The starting design is a nanobody (VHH) modelled against the FAD-binding domain of VuuB, the ferric vulnibactin reductase of Vibrio vulnificus.

Target sequence: VYPMLLDFVRKETISKNLLRVTLTGEDLIGFPEDQNGSHIKVFFPNQASGILQLPVREGDNVIWPEHKPVPRAYSVRQYRAAVNELDIDFVTHGEETPGGGWALKADIGSQIGLIGPAGPDPLI

Starting nanobody: QLQLVESGGGLVQAGGSMRLSCAASGTNPVYLMGWHRQAPGKQRELVAKILLPYTDYDDSVKGRFTISRDNTKNTVYLQMNSLKVEDTAVYYCAARLSRRDYPEYWGQGTQVTVSS

Modelled complex:
């Protein structure tokens, strides 16, 4: 599935401006293990509407939805296949930012889109 | 079309217990279910949500309330223990039908009154 739709599970403050968010969802099943540090693109809800809709690919075209999501680059912190959970660390700079702000406000029911992993350098 | 029907509300003495139920009719499965409450003159507030196996609670009810869900009956429950007068409110069941759709569905509400 492309992009994946993921559901917020929980968050943990790691340090003053760093939140670890745990995500799950059926689209995440089969996510490759050992991808710590691998690049992902996260799609956040439209900032005006608060609605998350994801683009779809038809052939060579990407069809963007009415409520365009906000894409931002992140890295995989850890995927745990046994429980189908993915951790992503969010640097926070107040509630106004698309990624950090989303993470600060996220609760069960919050969702993001995700493409990846893609990138050459998982941690060894 | 999803319809939500709450039951189990009523009058209870402080310190007592009560169990609310909410049955969802329509499609199966229902994605996210939860309970909200609204006291007189206040805004509606979240009480608890369940997205199996995950649950979350408002801080004011942690340790006293337990949300659970029976997917075979498409029913969510709220077990309320150690009730306080400040828990008095209309309790609303809420559900989101699908992971990919936004709209939330609401029940008509059930009154819970906690007397001292």
């Amino acid at each position: 599935v492309y992009p994946m739709l993921l559901d917020f599970v929980r968050k943990e403050t790691i340090s003053k401006n760093l939140l670890r968010v745990t995500l799950t969802g059926e689209d995440l099943i089969g996510f490759p293990e050992d991808q710590n540090g691998s690049h992902i693109k996260v799609f956040f809800p439209n900032q005006a509407s608060g609605i998350l809709q994801l683009p779809v690919r038809e052939g060579d075209n990407v069809i963007w939805p009415e409520h365009k999501p906000v894409p931002r680059a992140y890295s995989v912190r850890q995927y745990r296949a046994a429980v189908n959970e993915l951790d992503i660390d969010f640097v926070t700079h107040g509630e106004e930012t698309p990624g950090g702000g989303w993470a600060l406000k996220a609760d069960i029911g919050s969702q993001i889109g995700l493409i990846g992993p893609a990138g050459p350098d998982p941690l060894i | 079309q999803l319809q939500l029907v709450e039951s189990g509300g009523g009058l209870v003495q402080a310190g007592g217990s009560m169990r609310l139920s909410c049955a969802a009719s329509g499609t199966n499965p229902v994605y996210l279910m939860g309970w909200h409450r609204q006291a007189p003159g206040k805004q509606r507030e979240l009480v608890a949500k369940i997205l199996l196996p995950y649950t979350d609670y408002d801080d004011s009810v942690k340790g006293r309330f337990t949300i659970s869900r029976d997917n075979t009956k498409n029913t969510v429950y709220l077990q309320m223990n150690s009730l306080k007068v400040e828990d008095t409110a209309v309790y609303y069941c809420a559900a989101r039908l699908s992971r990919r759709d936004y709209p939330e569905y609401w029940g008509q509400g059930t009154q819970v009154t906690v007397s001292s």

All the structures and changes in binding described here come from computation, not experiment. Residues are numbered sequentially along each chain, without an antibody numbering scheme.

The nanobody sits on a patch made largely of strands and loops. In CDR1, Tyr31 lies against target Asp7 and hydrogen-bonds to it and to target Gln111. In CDR2, Lys49 and Asp56 rest on target Ile108, with Lys49 also bonding to its backbone. Leu51 meets target Asp7, while Tyr54 covers target Val9 and Thr24 and hydrogen-bonds to target Glu85.

In CDR3, Arg96 bonds to the backbone of target Gly109. Arg99 forms a salt bridge with target Asp7 and hydrogen bonds with target Leu5 and Gln111. Arg100 lies on that same leucine and pairs with target Asp27, and Tyr102 touches target Ile51. This design is the first template, the name used for the best design so far, from which each variant is made and against which it is judged.

The first variant, Tyr31→His + Leu32→Ile + Arg96→Tyr, is expected to reduce affinity greatly. In the template, Tyr31 and Arg96 supply hydrogen bonds to target Asp7, Gln111 and Gly109, while Leu32 only grazes the surface. The variant has no reliable placement on the target, so its new contacts are unknown. Losing those bonds is a plausible cause, but no single edit can be blamed.

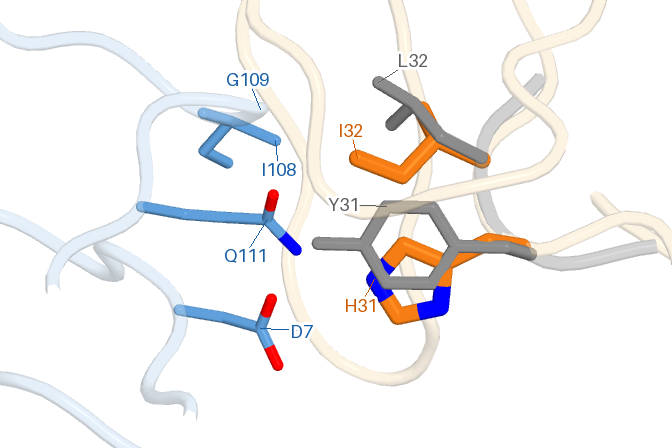
Tyr31→His and Leu32→Ile are overlaid on the template's pose near target Asp7, Ile108, Gly109 and Gln111, with old side chains gray, new ones orange and target residues blue. Only one of the repeated predictions is pictured each time, with dashes for its possible hydrogen bonds; the text follows the consensus of the predictions, so the two can differ.

Lys49→Trp + Arg99→Asn is also expected to reduce affinity sharply. Two positive side chains are removed: the lysine that bonds to the backbone of target Ile108 and the arginine that pairs with target Asp7. A bulky ring and a short, neutral amide probably cannot do the same jobs, though the modelled complex is too uncertain to show what they do.

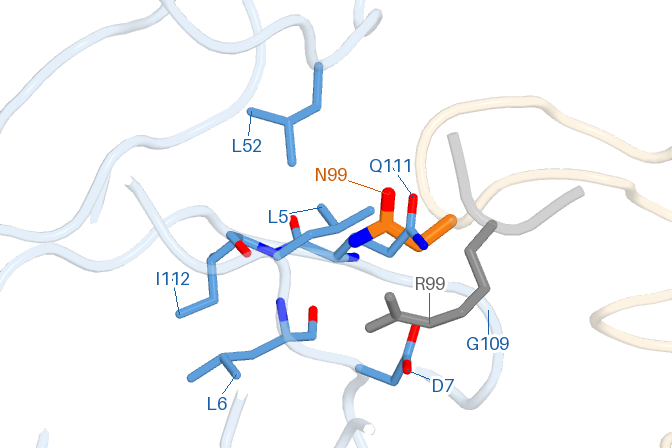
Arg99→Asn is superimposed on the template's pose, with target Leu5, Asp7 and Gln111 nearby.

With Tyr31→Phe + Pro53→Lys + Asp56→Glu, the prediction is enhanced affinity. Phe31 keeps a ring against target Asp7 but, lacking the hydroxyl, gives up the tyrosine's hydrogen bonds. Lys53 only brushes target Val83. Glu56, one carbon longer than aspartate, stays on target Ile108 and gains a hydrogen bond to its backbone, although it brings a negative charge close to target Asp107. The extra reach may account for the gain, but the edits are not tested separately. All three pass into the new template.

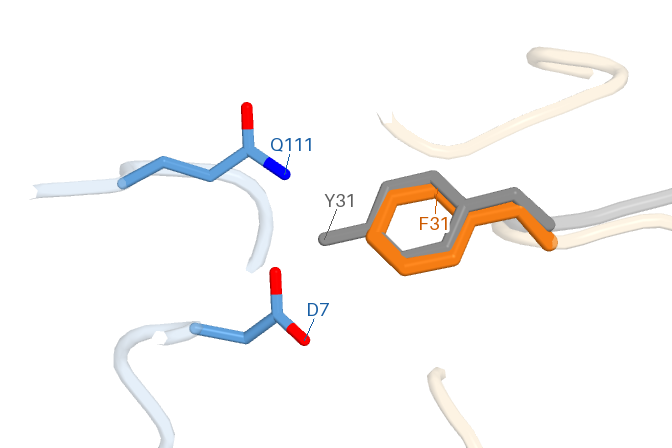
Tyr31→Phe is shown beside target Asp7 and Gln111.

Next, Pro103→Arg in CDR3 is expected to enhance affinity. Neither residue makes a lasting contact with the target. Elsewhere, binder Arg100 recovers its salt bridge with target Asp27, which the template had lost, and binder Tyr54 stops pressing against target Glu85. Proline restricts the backbone, so replacing it may let the loop settle differently, an indirect effect. Arg103 joins the template.

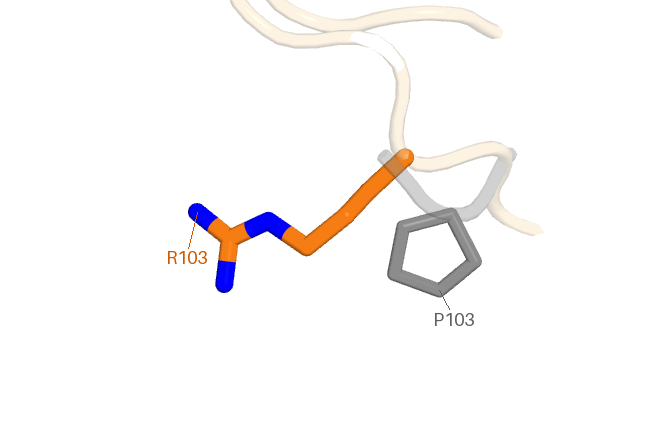
Pro103→Arg is shown with no target residue close enough to draw.

A large drop in affinity is expected from Glu56→Thr + Arg96→Thr. In the template, Glu56 bonds to the backbone of target Ile108, and Arg96 bonds to target Gly109 and Gln111. Threonine can form hydrogen bonds too, but is probably too short to span these gaps. No dependable pose emerges to confirm this or to divide the loss between the edits.

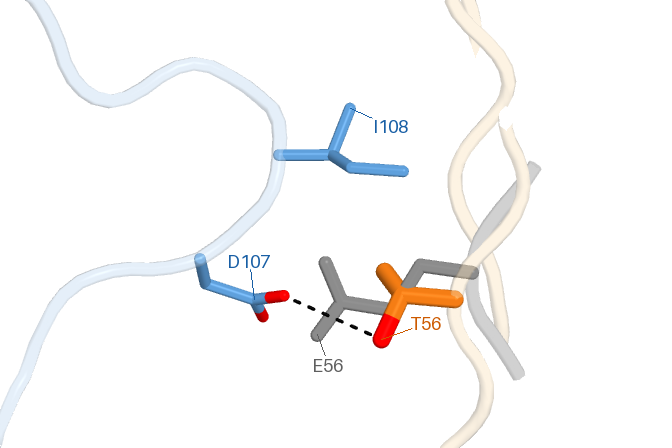
Glu56→Thr appears next to target Asp107 and Ile108.

Glu56→Ile, made alone, is expected to reduce affinity greatly. Isoleucine still rests on target Ile108, but the backbone hydrogen bond and the contact with target Asp107 are gone. Setting one hydrophobic side chain against another while removing a charge repulsion looks attractive, yet here it apparently fails to repay the lost contacts.

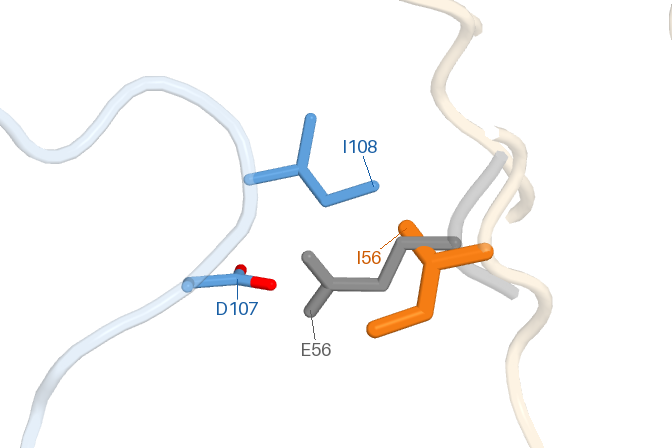
Glu56→Ile is drawn with target Asp107 and Ile108.

The CDR3 pair Ser98→Asp + Tyr102→Pro is expected to enhance affinity. Position 98 has no stable contact before or after, and Pro102 gives up the tyrosine's contact with target Ile51, so the contacts do not explain the gain. A change in the shape or stiffness of the loop is one possibility. Both edits are carried forward in the template.

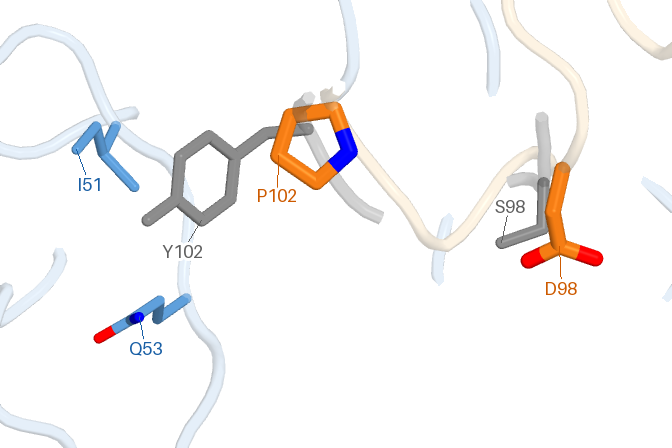
Ser98→Asp and Tyr102→Pro are shown with target Ile51 and Gln53.

For Arg96→Leu + Arg99→His, predicted affinity falls steeply. Both template arginines hydrogen-bond to the target's backbone, and Arg99 also pairs with target Asp7 and lies along target Leu5 and Glu26. Leucine has no side-chain donor, and histidine is shorter and mostly uncharged. The variant cannot be placed with confidence, which would fit the loss of one or both polar anchors.

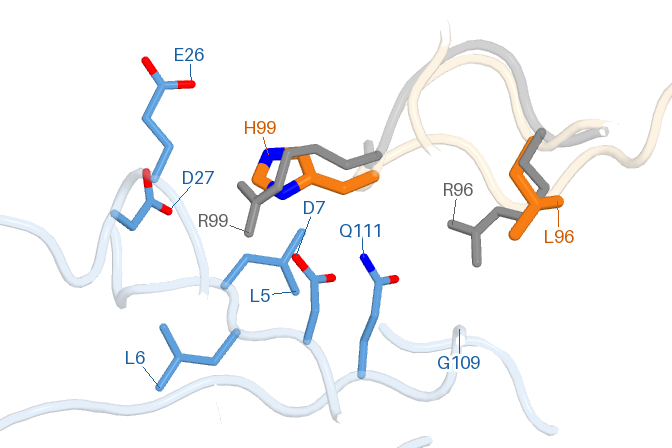
Arg96→Leu and Arg99→His appear among target residues including Leu5, Asp7, Glu26, Gly109 and Gln111.

Arg100→Leu is expected to reduce affinity by a wide margin. The arginine does two things, resting against target Leu5 and forming a salt bridge with target Asp27. Leucine cannot make the bridge and scarcely reaches target Leu5, which suggests that both length and charge count here.

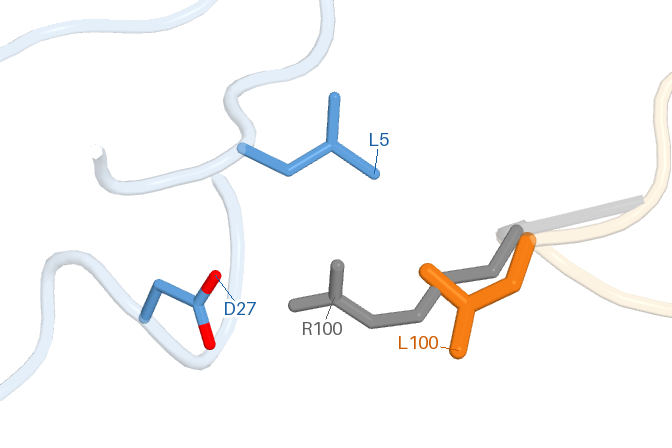
Arg100→Leu is shown beside target Leu5 and Asp27.

In CDR2, Tyr54→Val is expected to reduce affinity severely. The template's tyrosine lays its ring on target Val9 and hydrogen-bonds to target Glu85. Valine is hydrophobic but much smaller, and it has no hydroxyl. Because the edit is made alone, the loss belongs to this position, although the variant's pose is too doubtful to say whether ring or hydroxyl matters more.

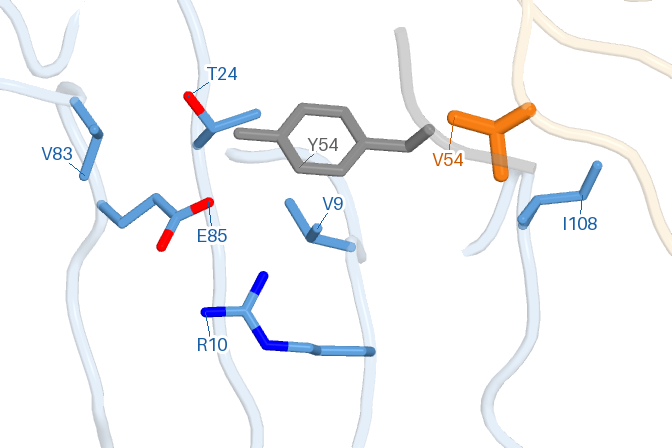
Tyr54→Val is drawn near target residues including Val9, Thr24 and Glu85.

Phe31→Leu + Leu51→Ile brings a large expected reduction in affinity. In the template, Phe31 lies against target Asp7 and Leu51 against target Ile108. Both edits preserve hydrophobic character, yet no trustworthy pose remains. Shape may be the issue, since one edit removes a flat ring and the other moves a branch closer to the backbone, but their effects cannot be separated.

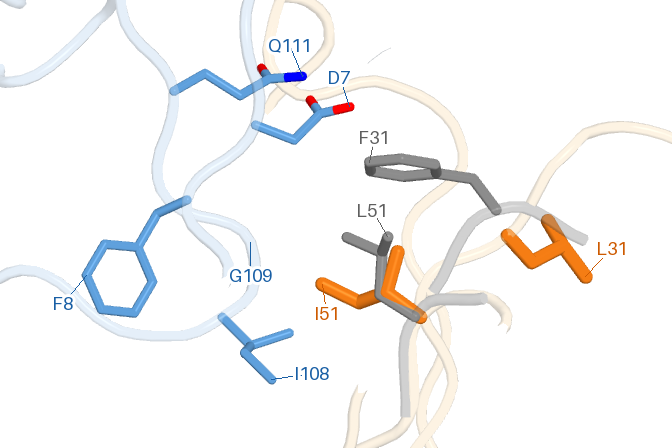
Phe31→Leu and Leu51→Ile are laid over the template's pose near target Asp7, Ile108 and Gln111.

Arg100→Pro is expected to reduce affinity strongly. Proline holds on to neither target Leu5 nor target Asp27. Next door, binder Arg99 loses the hydrogen bond from its backbone to target Gln111, a hint that proline distorts the loop. Binder Leu51 gains a contact with target Asp7, evidently too little to compensate. As with leucine here, the missing salt bridge is a likely part of the cost.

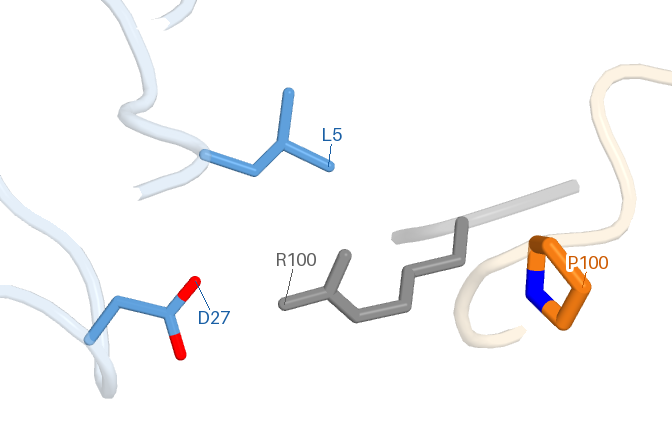
Arg100→Pro appears with target Leu5 and Asp27.

Glu104→Trp is expected to leave affinity about the same. Neither side chain engages the target in a sustained way, which may be why such a large change in size and charge makes so little difference. The template keeps Glu104.

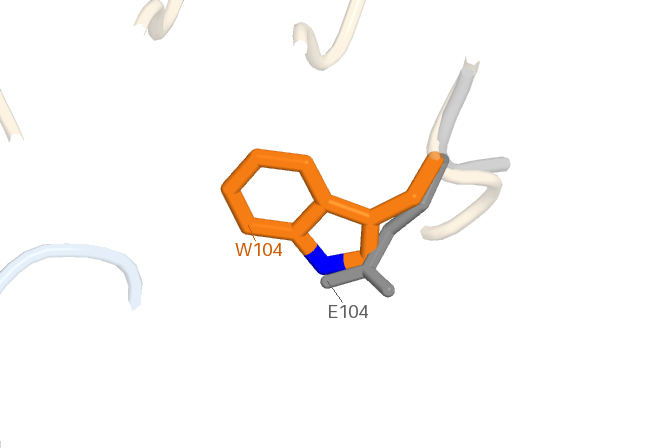
Glu104→Trp is shown without target residues, as none lies near enough.

Arg99→Lys is predicted to reduce affinity greatly. Lysine keeps the positive charge, the contact with target Leu5 and the bond from its own backbone to target Gln111. However, it loses the salt bridge with target Asp7, the hydrogen bond to the backbone of target Leu5 and the contact with target Glu26. Arginine's broad guanidinium group can serve several partners at once, which lysine's single amino group apparently cannot do here.

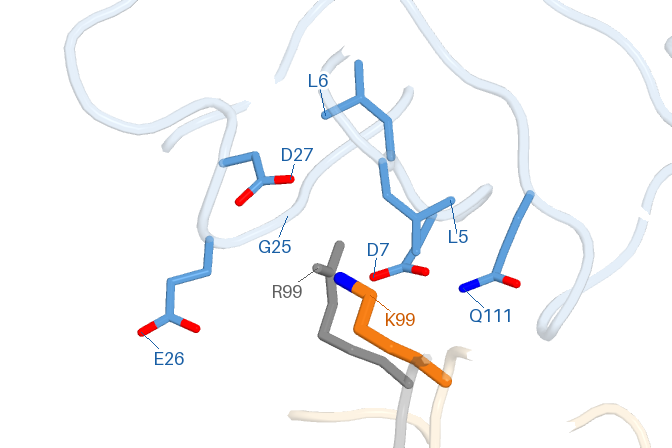
Arg99→Lys is shown among target residues including Leu5, Asp7, Glu26 and Gln111.

From Leu52→Asn + Arg99→Leu, much lower affinity is expected. Binder Leu52 only skims target Thr24 in the template, whereas Arg99 holds a polar network that a leucine side chain cannot reproduce. The lysine result makes position 99 the likelier cause, but the variant has no reliable pose and Asn52 may contribute.

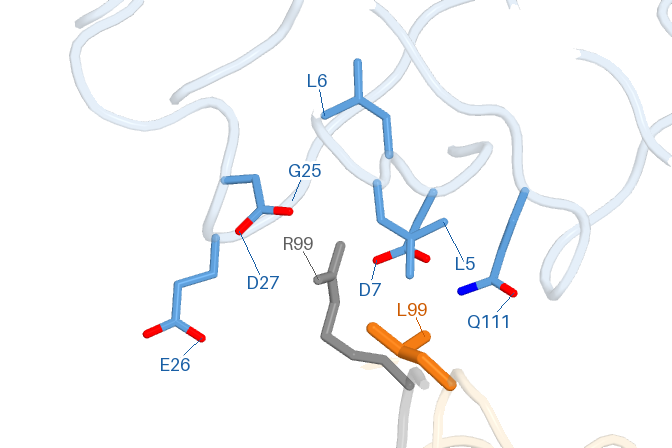
Arg99→Leu is drawn with nearby target residues including Leu5, Asp7, Glu26 and Gln111.

Glu56→His is expected to reduce affinity. Histidine stays against target Asp107 and Ile108 and removes the meeting of like charges, but it lacks the hydrogen bond to the backbone of target Ile108. The loss is smaller than with isoleucine on an earlier template, perhaps because histidine still touches both target residues.

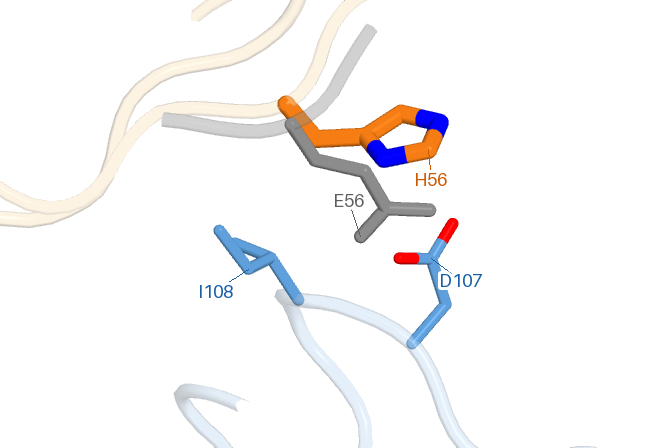
Glu56→His is shown next to target Asp107 and Ile108.

Reversing the charge with Glu56→Lys is likewise expected to reduce affinity. Lysine touches target Asp107 and Ile108 and even forms a salt bridge with the aspartate, but the backbone hydrogen bond is again missing. Isoleucine, histidine and lysine all lose that bond and all fall behind glutamate, which suggests that it outweighs charge matching at this position. The template retains Glu56.

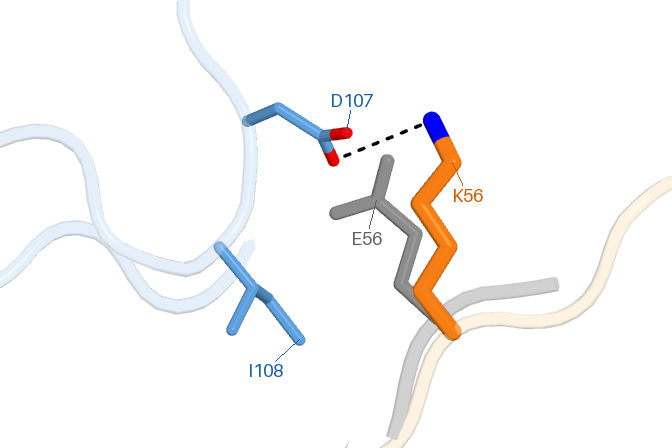
Glu56→Lys is shown beside target Asp107 and Ile108.

The best design overall is the template carrying Tyr31→Phe + Pro53→Lys + Asp56→Glu + Ser98→Asp + Tyr102→Pro + Pro103→Arg. Its interface is modelled with confidence, and its predicted affinity is far higher than that of the starting design.

Final nanobody: QLQLVESGGGLVQAGGSMRLSCAASGTNPVFLMGWHRQAPGKQRELVAKILLKYTEYDDSVKGRFTISRDNTKNTVYLQMNSLKVEDTAVYYCAARLDRRDPREYWGQGTQVTVSS

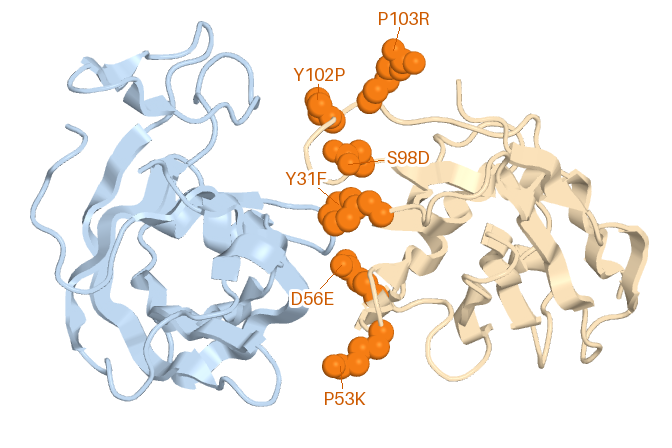
The whole final complex is shown with the target pale blue, the binder pale orange and the side chains that differ from the start as orange spheres.

Against this target, the predictions favor long polar side chains that reach its acidic residues and exposed backbone. In CDR3, that means arginine at 99 for target Asp7 and Leu5, and arginine at 100 for target Asp27 and Leu5. In CDR2, it means tyrosine at 54 to span target Val9 and Glu85, and glutamate at 56 to bond to the backbone of target Ile108. Single edits support each of these choices.

The models also favor keeping binder Arg96 for target Gly109 and Gln111, Lys49 for its salt bridge with target Asp107 and its backbone bond, Phe31 against target Asp7, and Leu51 against target Ile108, though these positions change only in combinations. Room for predicted gains lies at CDR3 positions with little direct contact, such as 103, and 98 together with 102. The edits to avoid are those that shorten the anchoring side chains, trade their hydrogen bonds for hydrophobic bulk, put proline at 100, or rely on charge alone, as lysine does at 56 and 99.